Target: MafI family immunity protein from Streptomyces erythrochromogenes, with the sequence MTVDRETLQAGWNQTRGHLEAARNHLAGLPHVDLSATLEFLEYNELELAFDCLAELGGDLDLPLGFWEHLDRAAREMRLYSDALHKPHLTAADLCRRHIAAASEQE
Starting binder, a nanobody and the first reference, with both chains numbered sequentially as shown: QVQLVESGGGLVQAGGSLRLSCAASGITFSKAKMAWYRQDPGKQRALVARISLLGRTTYDDSVKGRFTISRDNAKNTVHLQMNSLKPEDTAVYYCNAYDGRYREEYWGQGTQVTVSS

In silico complex, binder last:
């Protein structure tokens, strides 16, 4: 059904692409349940997919590339801009912390 | 219209237990993040506990090991089991929901918890 969203699709396609790239880091890992994540991506519920990916990734030792894709998605969706007023955005905060930790190492 | 209705508050002696419940309607509950906040007089609401779409829980340090948040998606309810209550737990407790599809926050009207020493 991607065709029926074509007028707004360019922005959503980019964000979706980052989330799918992050998901690929989890593909094939044992005991990782991606069923909710895949459903949210299929129906373009991208903030919900982001939340699931960040929480799943927080339990794993994933390379920086996973967090970099999530960080780009979070920036495009503006998930960081209201963090002080939306404490329920813990998943975005987790992503920011991983990116900050990697930047200090470099 | 989204409605969050809290229940289960009341007066209890220190060391006792209460179970707060929040019934949600007008929302796709399985796609909402749920939380409990508390408010002390003259202060901003403070997070007590939250539960994610995947069931991951987070607690304020002051309640860890004593409070448990849970959700029942079949009944559209979220609960806060409050054990080993202290007078410092006295506050108005609010149910909170966040729907990330619309970036909309919803609040209940609150329920009073009073813990006597």
């Amino acid at each position: 059904m991607t065709v029926d969203r074509e007028t707004l699709q360019a922005g959503w396609n980019q964000t979706r692409g980052h989330l799918e790239a992050a998901r690929n880091h989890l593909a094939g890992l044992p005991h990782v349940d991606l069923s909710a994540t895949l459903e949210f991506l299929e129906y373009n519920e991208l903030e919900l997919a982001f939340d699931c990916l960040a929480e799943l990734g927080g339990d794993l030792d994933l390379p920086l590339g996973f967090w970099e894709h999530l960080d780009r998605a979070a920036r495009e969706m503006r998930l960081y801009s209201d963090a002080l007023h939306k404490p329920h955005l813990t998943a975005a905060d987790l992503c920011r912390r991983h990116i900050a930790a990697a930047s200090e190492q470099e | 219209q989204v409605q969050l209705v809290e229940s289960g508050g009341g007066l209890v002696q220190a060391g006792g237990s209460l179970r707060l419940s929040c019934a949600a309607s007008g929302i796709t509950f399985s796609k909402a993040k749920m939380a409990w906040y508390r408010q002390d007089p003259g202060k901003q609401r403070a997070l007590v506990a939250r539960i994610s779409l995947l069931g991951r829980t987070t607690y304020d340090d002051s309640v860890k090991g004593r409070f448990t948040i849970s959700r029942d998606n079949a009944k559209n309810t979220v609960h806060l089991q409050m054990n080993s209550l202290k007078p410092e737990d006295t506050a108005v407790y609010y149910c909170n929901a966040y729907d990330g599809r619309y970036r909309e926050e919803y609040w209940g009207q609150g329920t009073q918890v009073t813990v006597s020493s």
Every structure and every effect described here is computed; no binding measurement stands behind any of it.

Problem: Does R101→Y + R103→W improve complementarity at the interface with the target?

Solution: No, predicted binding worsens by a wide margin, and the reference stays. Both residues sit in the binder's CDR3. In the reference, R101 lies against target E45 and L48, while R103 forms a salt bridge with target E47 and its side chain hydrogen-bonds to the backbone of M77. The candidate has no dependable modelled pose, so its new contacts can't be read. A likely factor is the loss of two positive charges beside acidic E45 and E47.

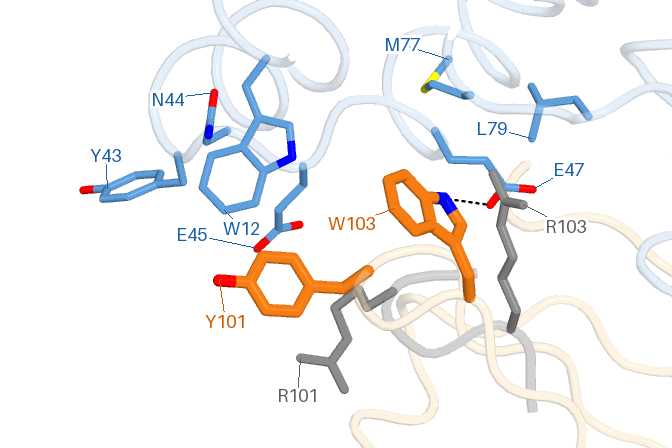
Close-up of R101→Y + R103→W, with the old side chains in gray, the new ones in orange and target residues, including E45, E47 and M77, in blue. Only one of the repeated predictions is pictured each time, with dashes for its possible hydrogen bonds; the text counts only contacts that most of the models share.

Problem: How would you characterise the impact of S30→R + R103→Y on the bound state?

Solution: The bound state is predicted to be strongly destabilised, so the reference is kept. S30, in CDR1, has no steady contact with the target, whereas R103 in CDR3 holds E47 by a salt bridge and the backbone of M77 by a hydrogen bond. The model can't place the candidate reliably. Tyrosine carries no positive charge to pair with E47, which may be part of the cause, though the two changes are not separated.

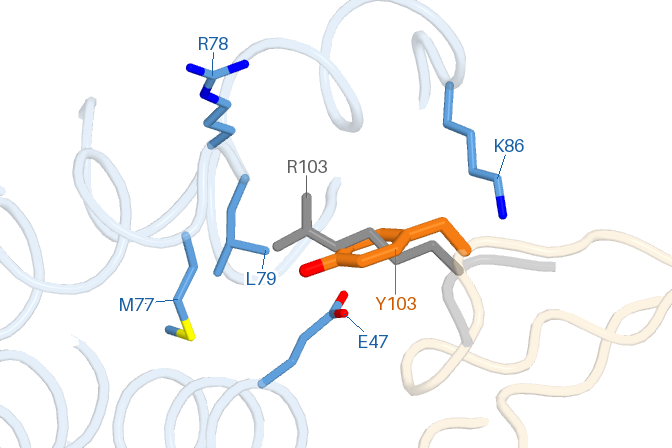
Close-up of R103→Y, with target residues E47, M77, R78, L79 and K86 drawn.

Problem: Is the R56→K + T57→A candidate an improvement over the reference for binding the target?

Solution: Yes, a predicted improvement, and it becomes the new reference. In CDR2, R56 hydrogen-bonds through its side chain to the backbone of target E55 and forms a salt bridge with D59. K56 keeps the salt bridge and now packs against E55, where the neighbouring binder residue L54 also gains contact. Position 57 touches nothing steadily before or after. Lysine's positive charge plausibly preserves the pairing with D59, but the contacts don't fully explain the gain.

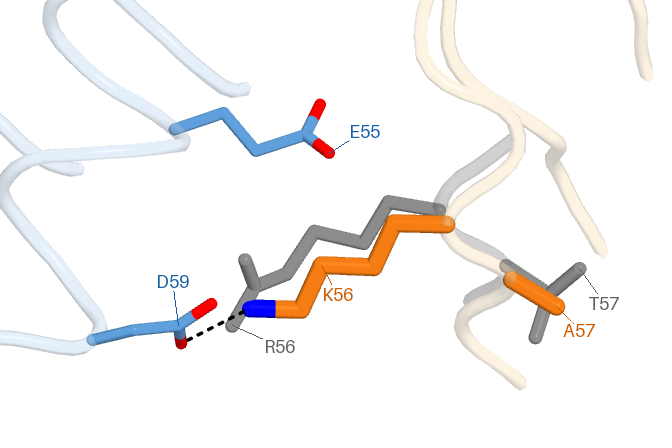
Close-up of R56→K + T57→A, with target residues E55 and D59 drawn.

Problem: Would R50→W + L53→Y be considered an affinity-maturing change?

Solution: No, predicted affinity stays about flat, and the reference is unchanged. Both positions are in CDR2. R50 gives up its hydrogen bond to target T90, and W50 packs on H88 instead. L53 packs on L48; Y53 spreads over F40, L48, D51 and C52. Elsewhere, binder L47 gains packing on H88 and R103 on E47. The larger aromatic side chains probably add contact surface that offsets the lost hydrogen bond.

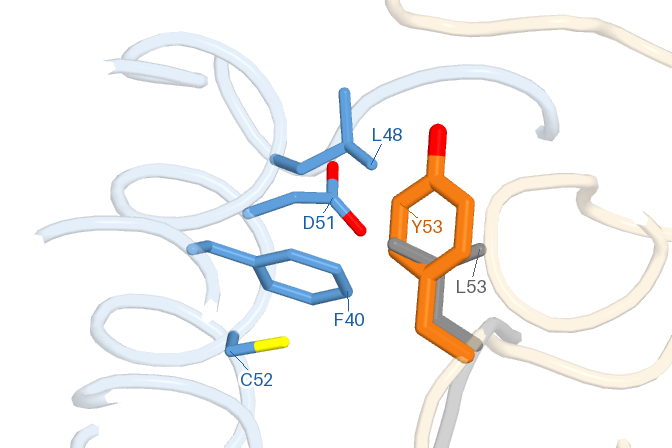
Close-up of L53→Y, with target residues F40, L48, D51 and C52 drawn.

Problem: Consider K33→Y + L54→S. Does it raise, lower, or preserve binding to the target?

Solution: It lowers predicted binding greatly, so the reference remains. K33, in CDR1, packs on target D51, forms a salt bridge with it, and hydrogen-bonds through its side chain to the backbone of H88. L54, in CDR2, packs on C52, E55 and L56. No trustworthy arrangement emerges for the candidate. The pair removes both a positive charge facing D51 and a greasy side chain, and either loss could contribute.

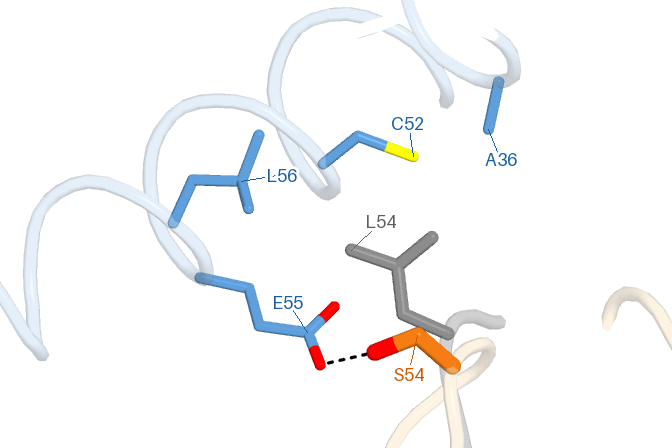
Close-up of L54→S, with target residues A36, C52, E55 and L56 drawn.

Problem: Can you tell me, please, whether binding to the target gets worse or better with the Y98→H + G100→A candidate?

Solution: Much worse, by prediction, and the reference stands. Y98 in CDR3 hydrogen-bonds to target E47 and packs on H88 and L89; nearby G100 only grazes E47 and L48. The modelled complex is too uncertain to show what replaces these contacts. Histidine differs from tyrosine in both shape and polarity, which may upset Y98's combined role, but the alanine's share is unknown.

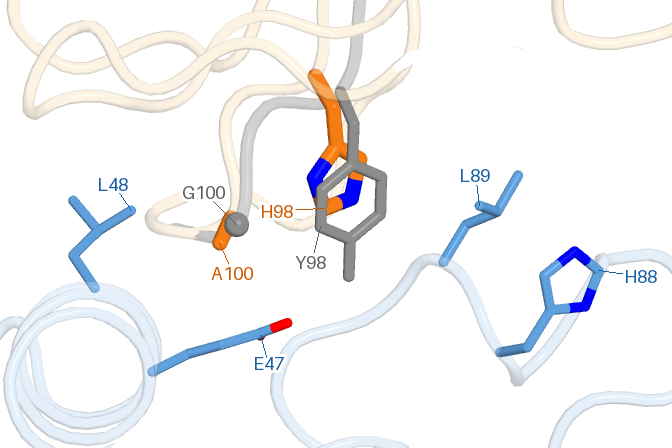
Close-up of Y98→H + G100→A, with target residues E47, L48, H88 and L89 drawn.

Problem: Does R50→H + L54→V improve complementarity at the interface with the target?

Solution: No, predicted binding worsens substantially, and the reference is retained. In CDR2, R50 loses its hydrogen bond to target T90, leaving H50 with only a marginal touch on H88. L54 packs on C52, E55 and L56, but V54 reaches only C52. In CDR3, binder Y98 loses its hydrogen bond to E47 and R101 its packing on E45. Valine's shorter side chain probably accounts for the reduced coverage at position 54.

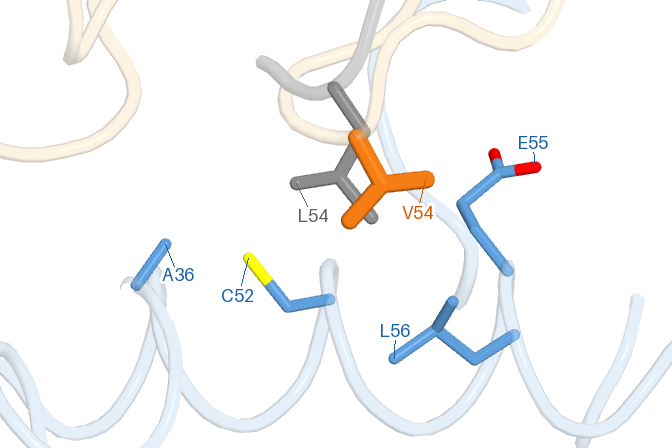
Close-up of L54→V, with target residues A36, C52, E55 and L56 drawn.

Problem: How would you characterise the impact of L53→G on the bound state?

Solution: The bound state is predicted to be severely destabilised; the reference doesn't change. This single change in CDR2 takes away a leucine that packs on target L48, and the model then finds no reliable placement. Glycine has no side chain to cover that nonpolar surface, a plausible reason for the drop. Because nothing else changes, the effect belongs to position 53.

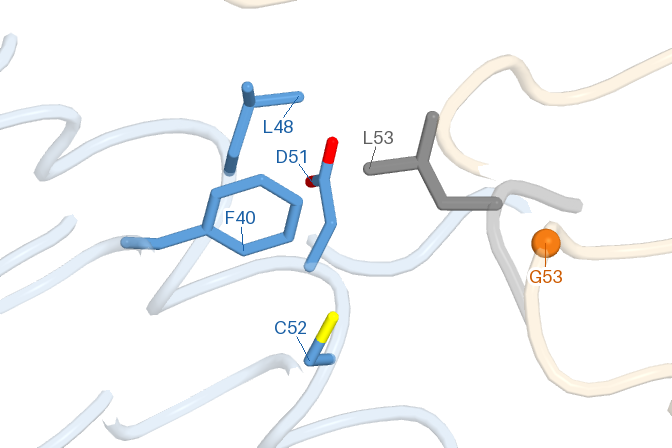
Close-up of L53→G, with target residues F40, L48, D51 and C52 drawn.

Problem: Is the S52→V + L54→Y candidate an improvement over the reference for binding the target?

Solution: No, it's a large predicted step backward, and the reference holds. Both residues belong to CDR2: S52 hydrogen-bonds to target E55, and L54 packs on C52, E55 and L56. The candidate's contacts can't be described with confidence. Tyrosine is bulkier than leucine and may fit poorly at position 54, though valine at 52 could also contribute.

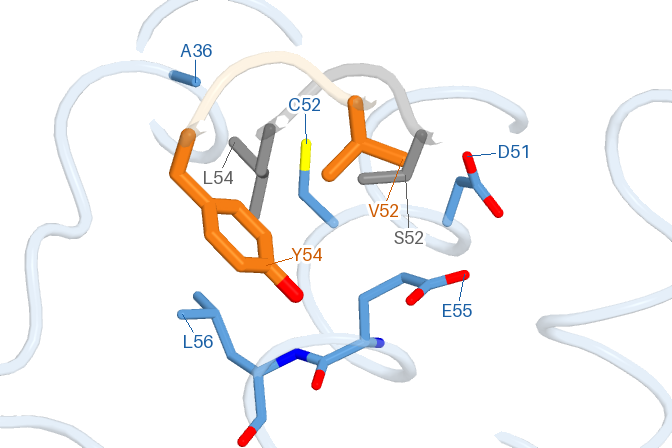
Close-up of S52→V + L54→Y, with target residues A36, D51, C52, E55 and L56 drawn.

Problem: Would L54→K + K56→N be considered an affinity-maturing change?

Solution: No, it is predicted to erode affinity heavily, and the reference carries on. In CDR2, L54 packs on target C52, E55 and L56, while K56 packs on E55 and forms a salt bridge with D59. The new pose is unreliable. The swap puts a charge where a nonpolar side chain was and removes the charge that paired with D59; either could hurt, and the pair doesn't say which matters more.

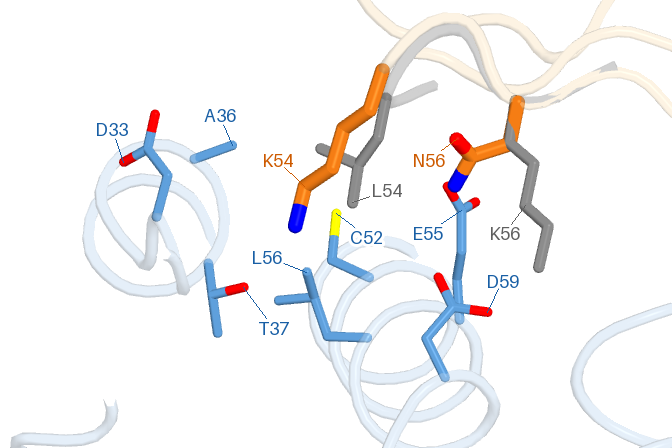
Close-up of L54→K + K56→N laid onto the earlier design's pose, with target residues including C52, E55, L56 and D59 drawn.

Problem: Consider L53→F + L54→Y. Does it raise, lower, or preserve binding to the target?

Solution: It lowers predicted binding sharply, leaving the reference in place. These CDR2 neighbours divide the work: L53 packs on target L48, and L54 on C52, E55 and L56. With both replaced, the model settles on no convincing pose. Two bulky aromatic rings side by side may be hard to accommodate, but the separate effects remain unknown.

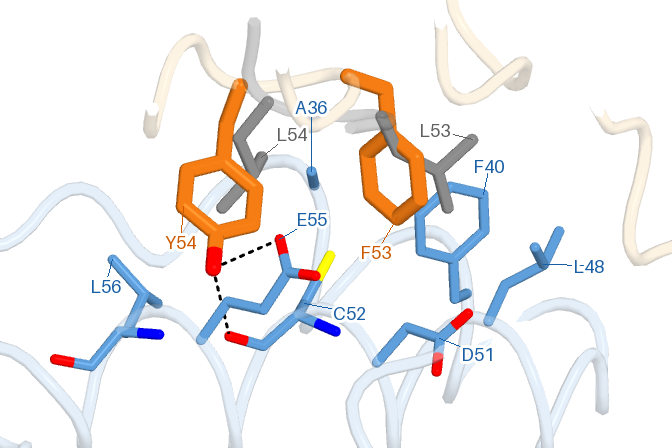
Close-up of L53→F + L54→Y, with target residues including F40, L48, C52 and L56 drawn.

Problem: Can you tell me, please, whether binding to the target gets worse or better with the K56→R + E105→Y candidate?

Solution: Worse, by prediction, so the reference is not replaced. R56 in CDR2 keeps the packing on target E55 and the salt bridge with D59, and adds a salt bridge with E55 and a side-chain hydrogen bond to its backbone. In CDR3, E105 only skims H88, while Y105 packs on it; binder N96 also gains a hydrogen bond to H88. These contacts look richer, so they don't explain the decline.

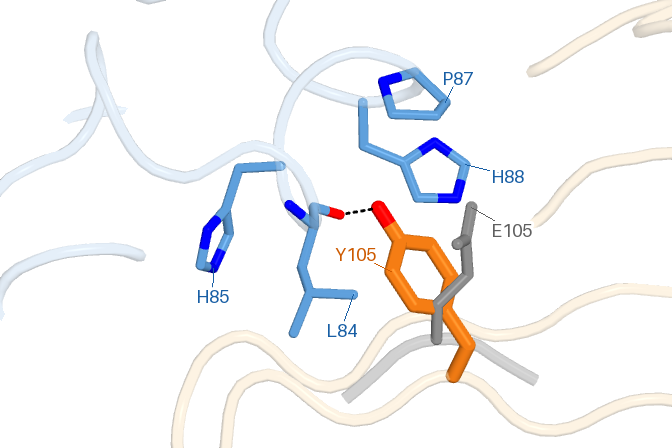
Close-up of E105→Y, with target residues L84, H85, P87 and H88 drawn.

Problem: Does S52→G improve complementarity at the interface with the target?

Solution: Yes, predicted binding improves, and G52 enters the reference. In CDR2, S52 hydrogen-bonds to target E55; G52 has only slight contact there. In exchange, the backbones of binder L53, L54 and G55 all hydrogen-bond to E55, while K31 in CDR1 loses its packing on E45. Glycine's small size may let the loop settle closer to E55. This is a single change, so the gain is its own.

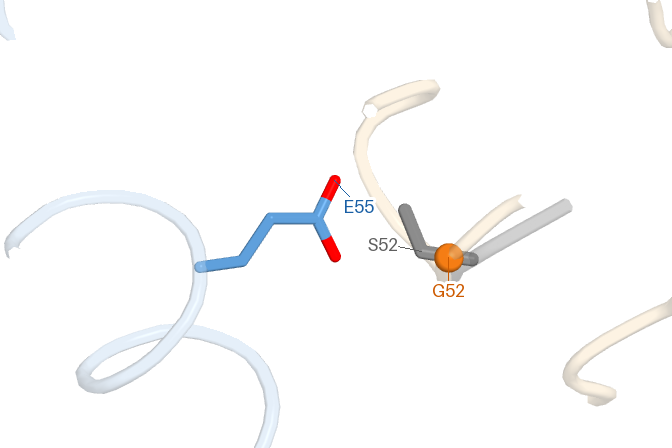
Close-up of S52→G, with target residue E55 drawn.

Problem: How would you characterise the impact of S30→R + Y102→F on the bound state?

Solution: The bound state is predicted to be stabilised, and the candidate becomes the reference. S30 in CDR1 has no steady target contact, but R30 forms a salt bridge with target E39. In CDR3, position 102 has no steady contact as either tyrosine or phenylalanine. The new pairing of opposite charges is a reasonable explanation, though the pair was not split to test it.

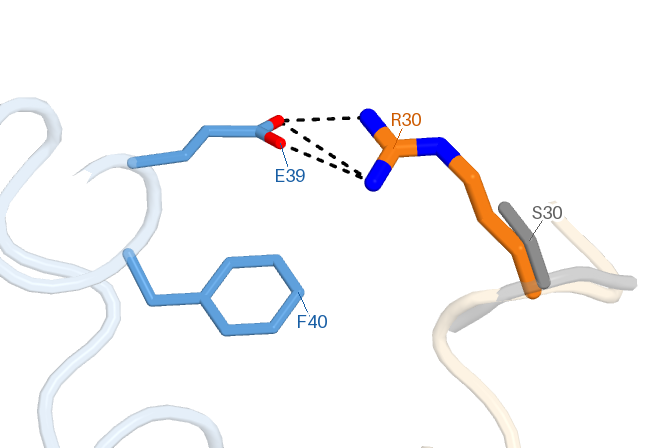
Close-up of S30→R, with target residues E39 and F40 drawn.

Problem: Is the K33→R + R101→K candidate an improvement over the reference for binding the target?

Solution: No, it's a predicted step backward, and the reference stays. In CDR1, R33 keeps K33's packing and salt bridge with target D51 and adds a salt bridge with E47. In CDR3, however, K101 has none of R101's steady packing on E45 and L48. That lost packing may outweigh the extra salt bridge, but the changes were made together.

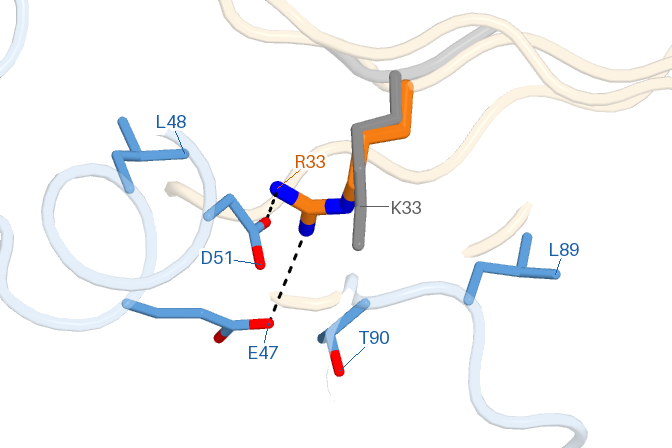
Close-up of K33→R, with target residues E47, L48, D51, L89 and T90 drawn.

Problem: Would K33→S + Y98→W be considered an affinity-maturing change?

Solution: No, it is predicted to erode affinity, and the reference is unchanged. K33 in CDR1 packs on target D51 and forms a salt bridge with it; S33 makes no steady contact. In CDR3, Y98 hydrogen-bonds to E47 and packs on H88, whereas W98 packs on K86 instead. Serine is short and uncharged, so it can't replace the salt bridge, though tryptophan may share the blame.

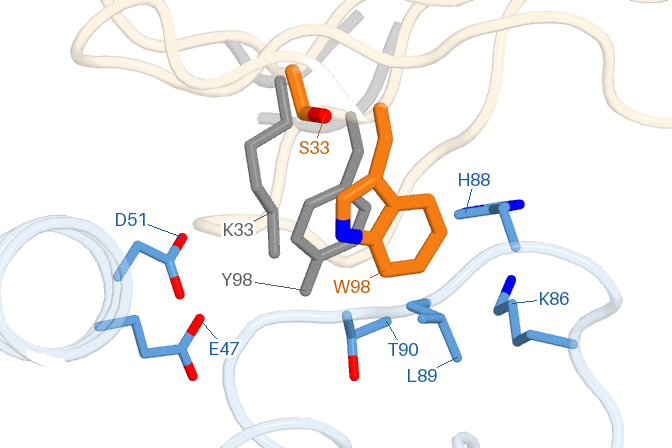
Close-up of K33→S + Y98→W, with target residues E47, D51, K86, H88, L89 and T90 drawn.

The last reference is therefore the overall best, predicted to be far better than the start. It carries S30→R, S52→G, R56→K, T57→A and Y102→F: QVQLVESGGGLVQAGGSLRLSCAASGITFRKAKMAWYRQDPGKQRALVARIGLLGKATYDDSVKGRFTISRDNAKNTVHLQMNSLKPEDTAVYYCNAYDGRFREEYWGQGTQVTVSS

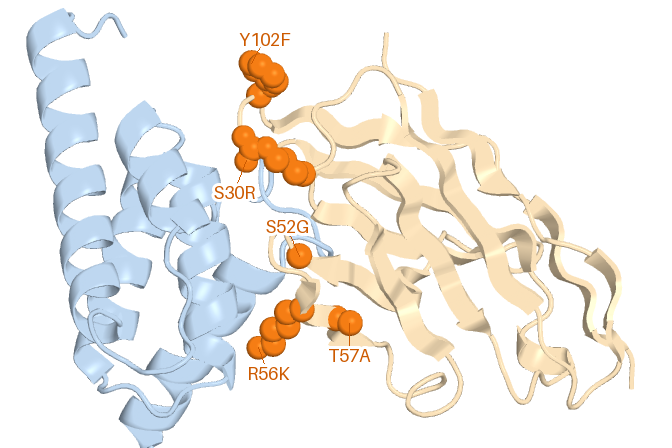
The whole final complex, with the target in pale blue, the binder in pale orange and the side chains that differ from the start as orange spheres.

What does this target want from a binder? The predictions favor positive side chains facing its acidic residues: R30 toward E39, K31 toward E45, K33 toward D51, K56 toward D59 and R103 toward E47. Charge alone isn't enough, since K33→R and K56→R each appear in a weaker pair. R101 seems useful for its packing on E45 and L48.

Between these charges, the target offers L48, C52 and L56. Leucine is favored at 54, where valine, serine, lysine and tyrosine all appear in much weaker candidates, always with a partner change. Position 53 needs a side chain: glycine alone is very costly, while tyrosine is tolerated alongside R50→W. At 52, glycine is favored, with neighbouring backbones bonding to E55. Y98 is best kept, as both histidine and tryptophan occur in losing pairs.

The predictions advise against removing positive charge at 33 or 103, putting charge or extra bulk at 54, or stripping 53 bare. Most of these cautions rest on paired changes, so only the verdicts on L53→G and S52→G belong to one residue alone.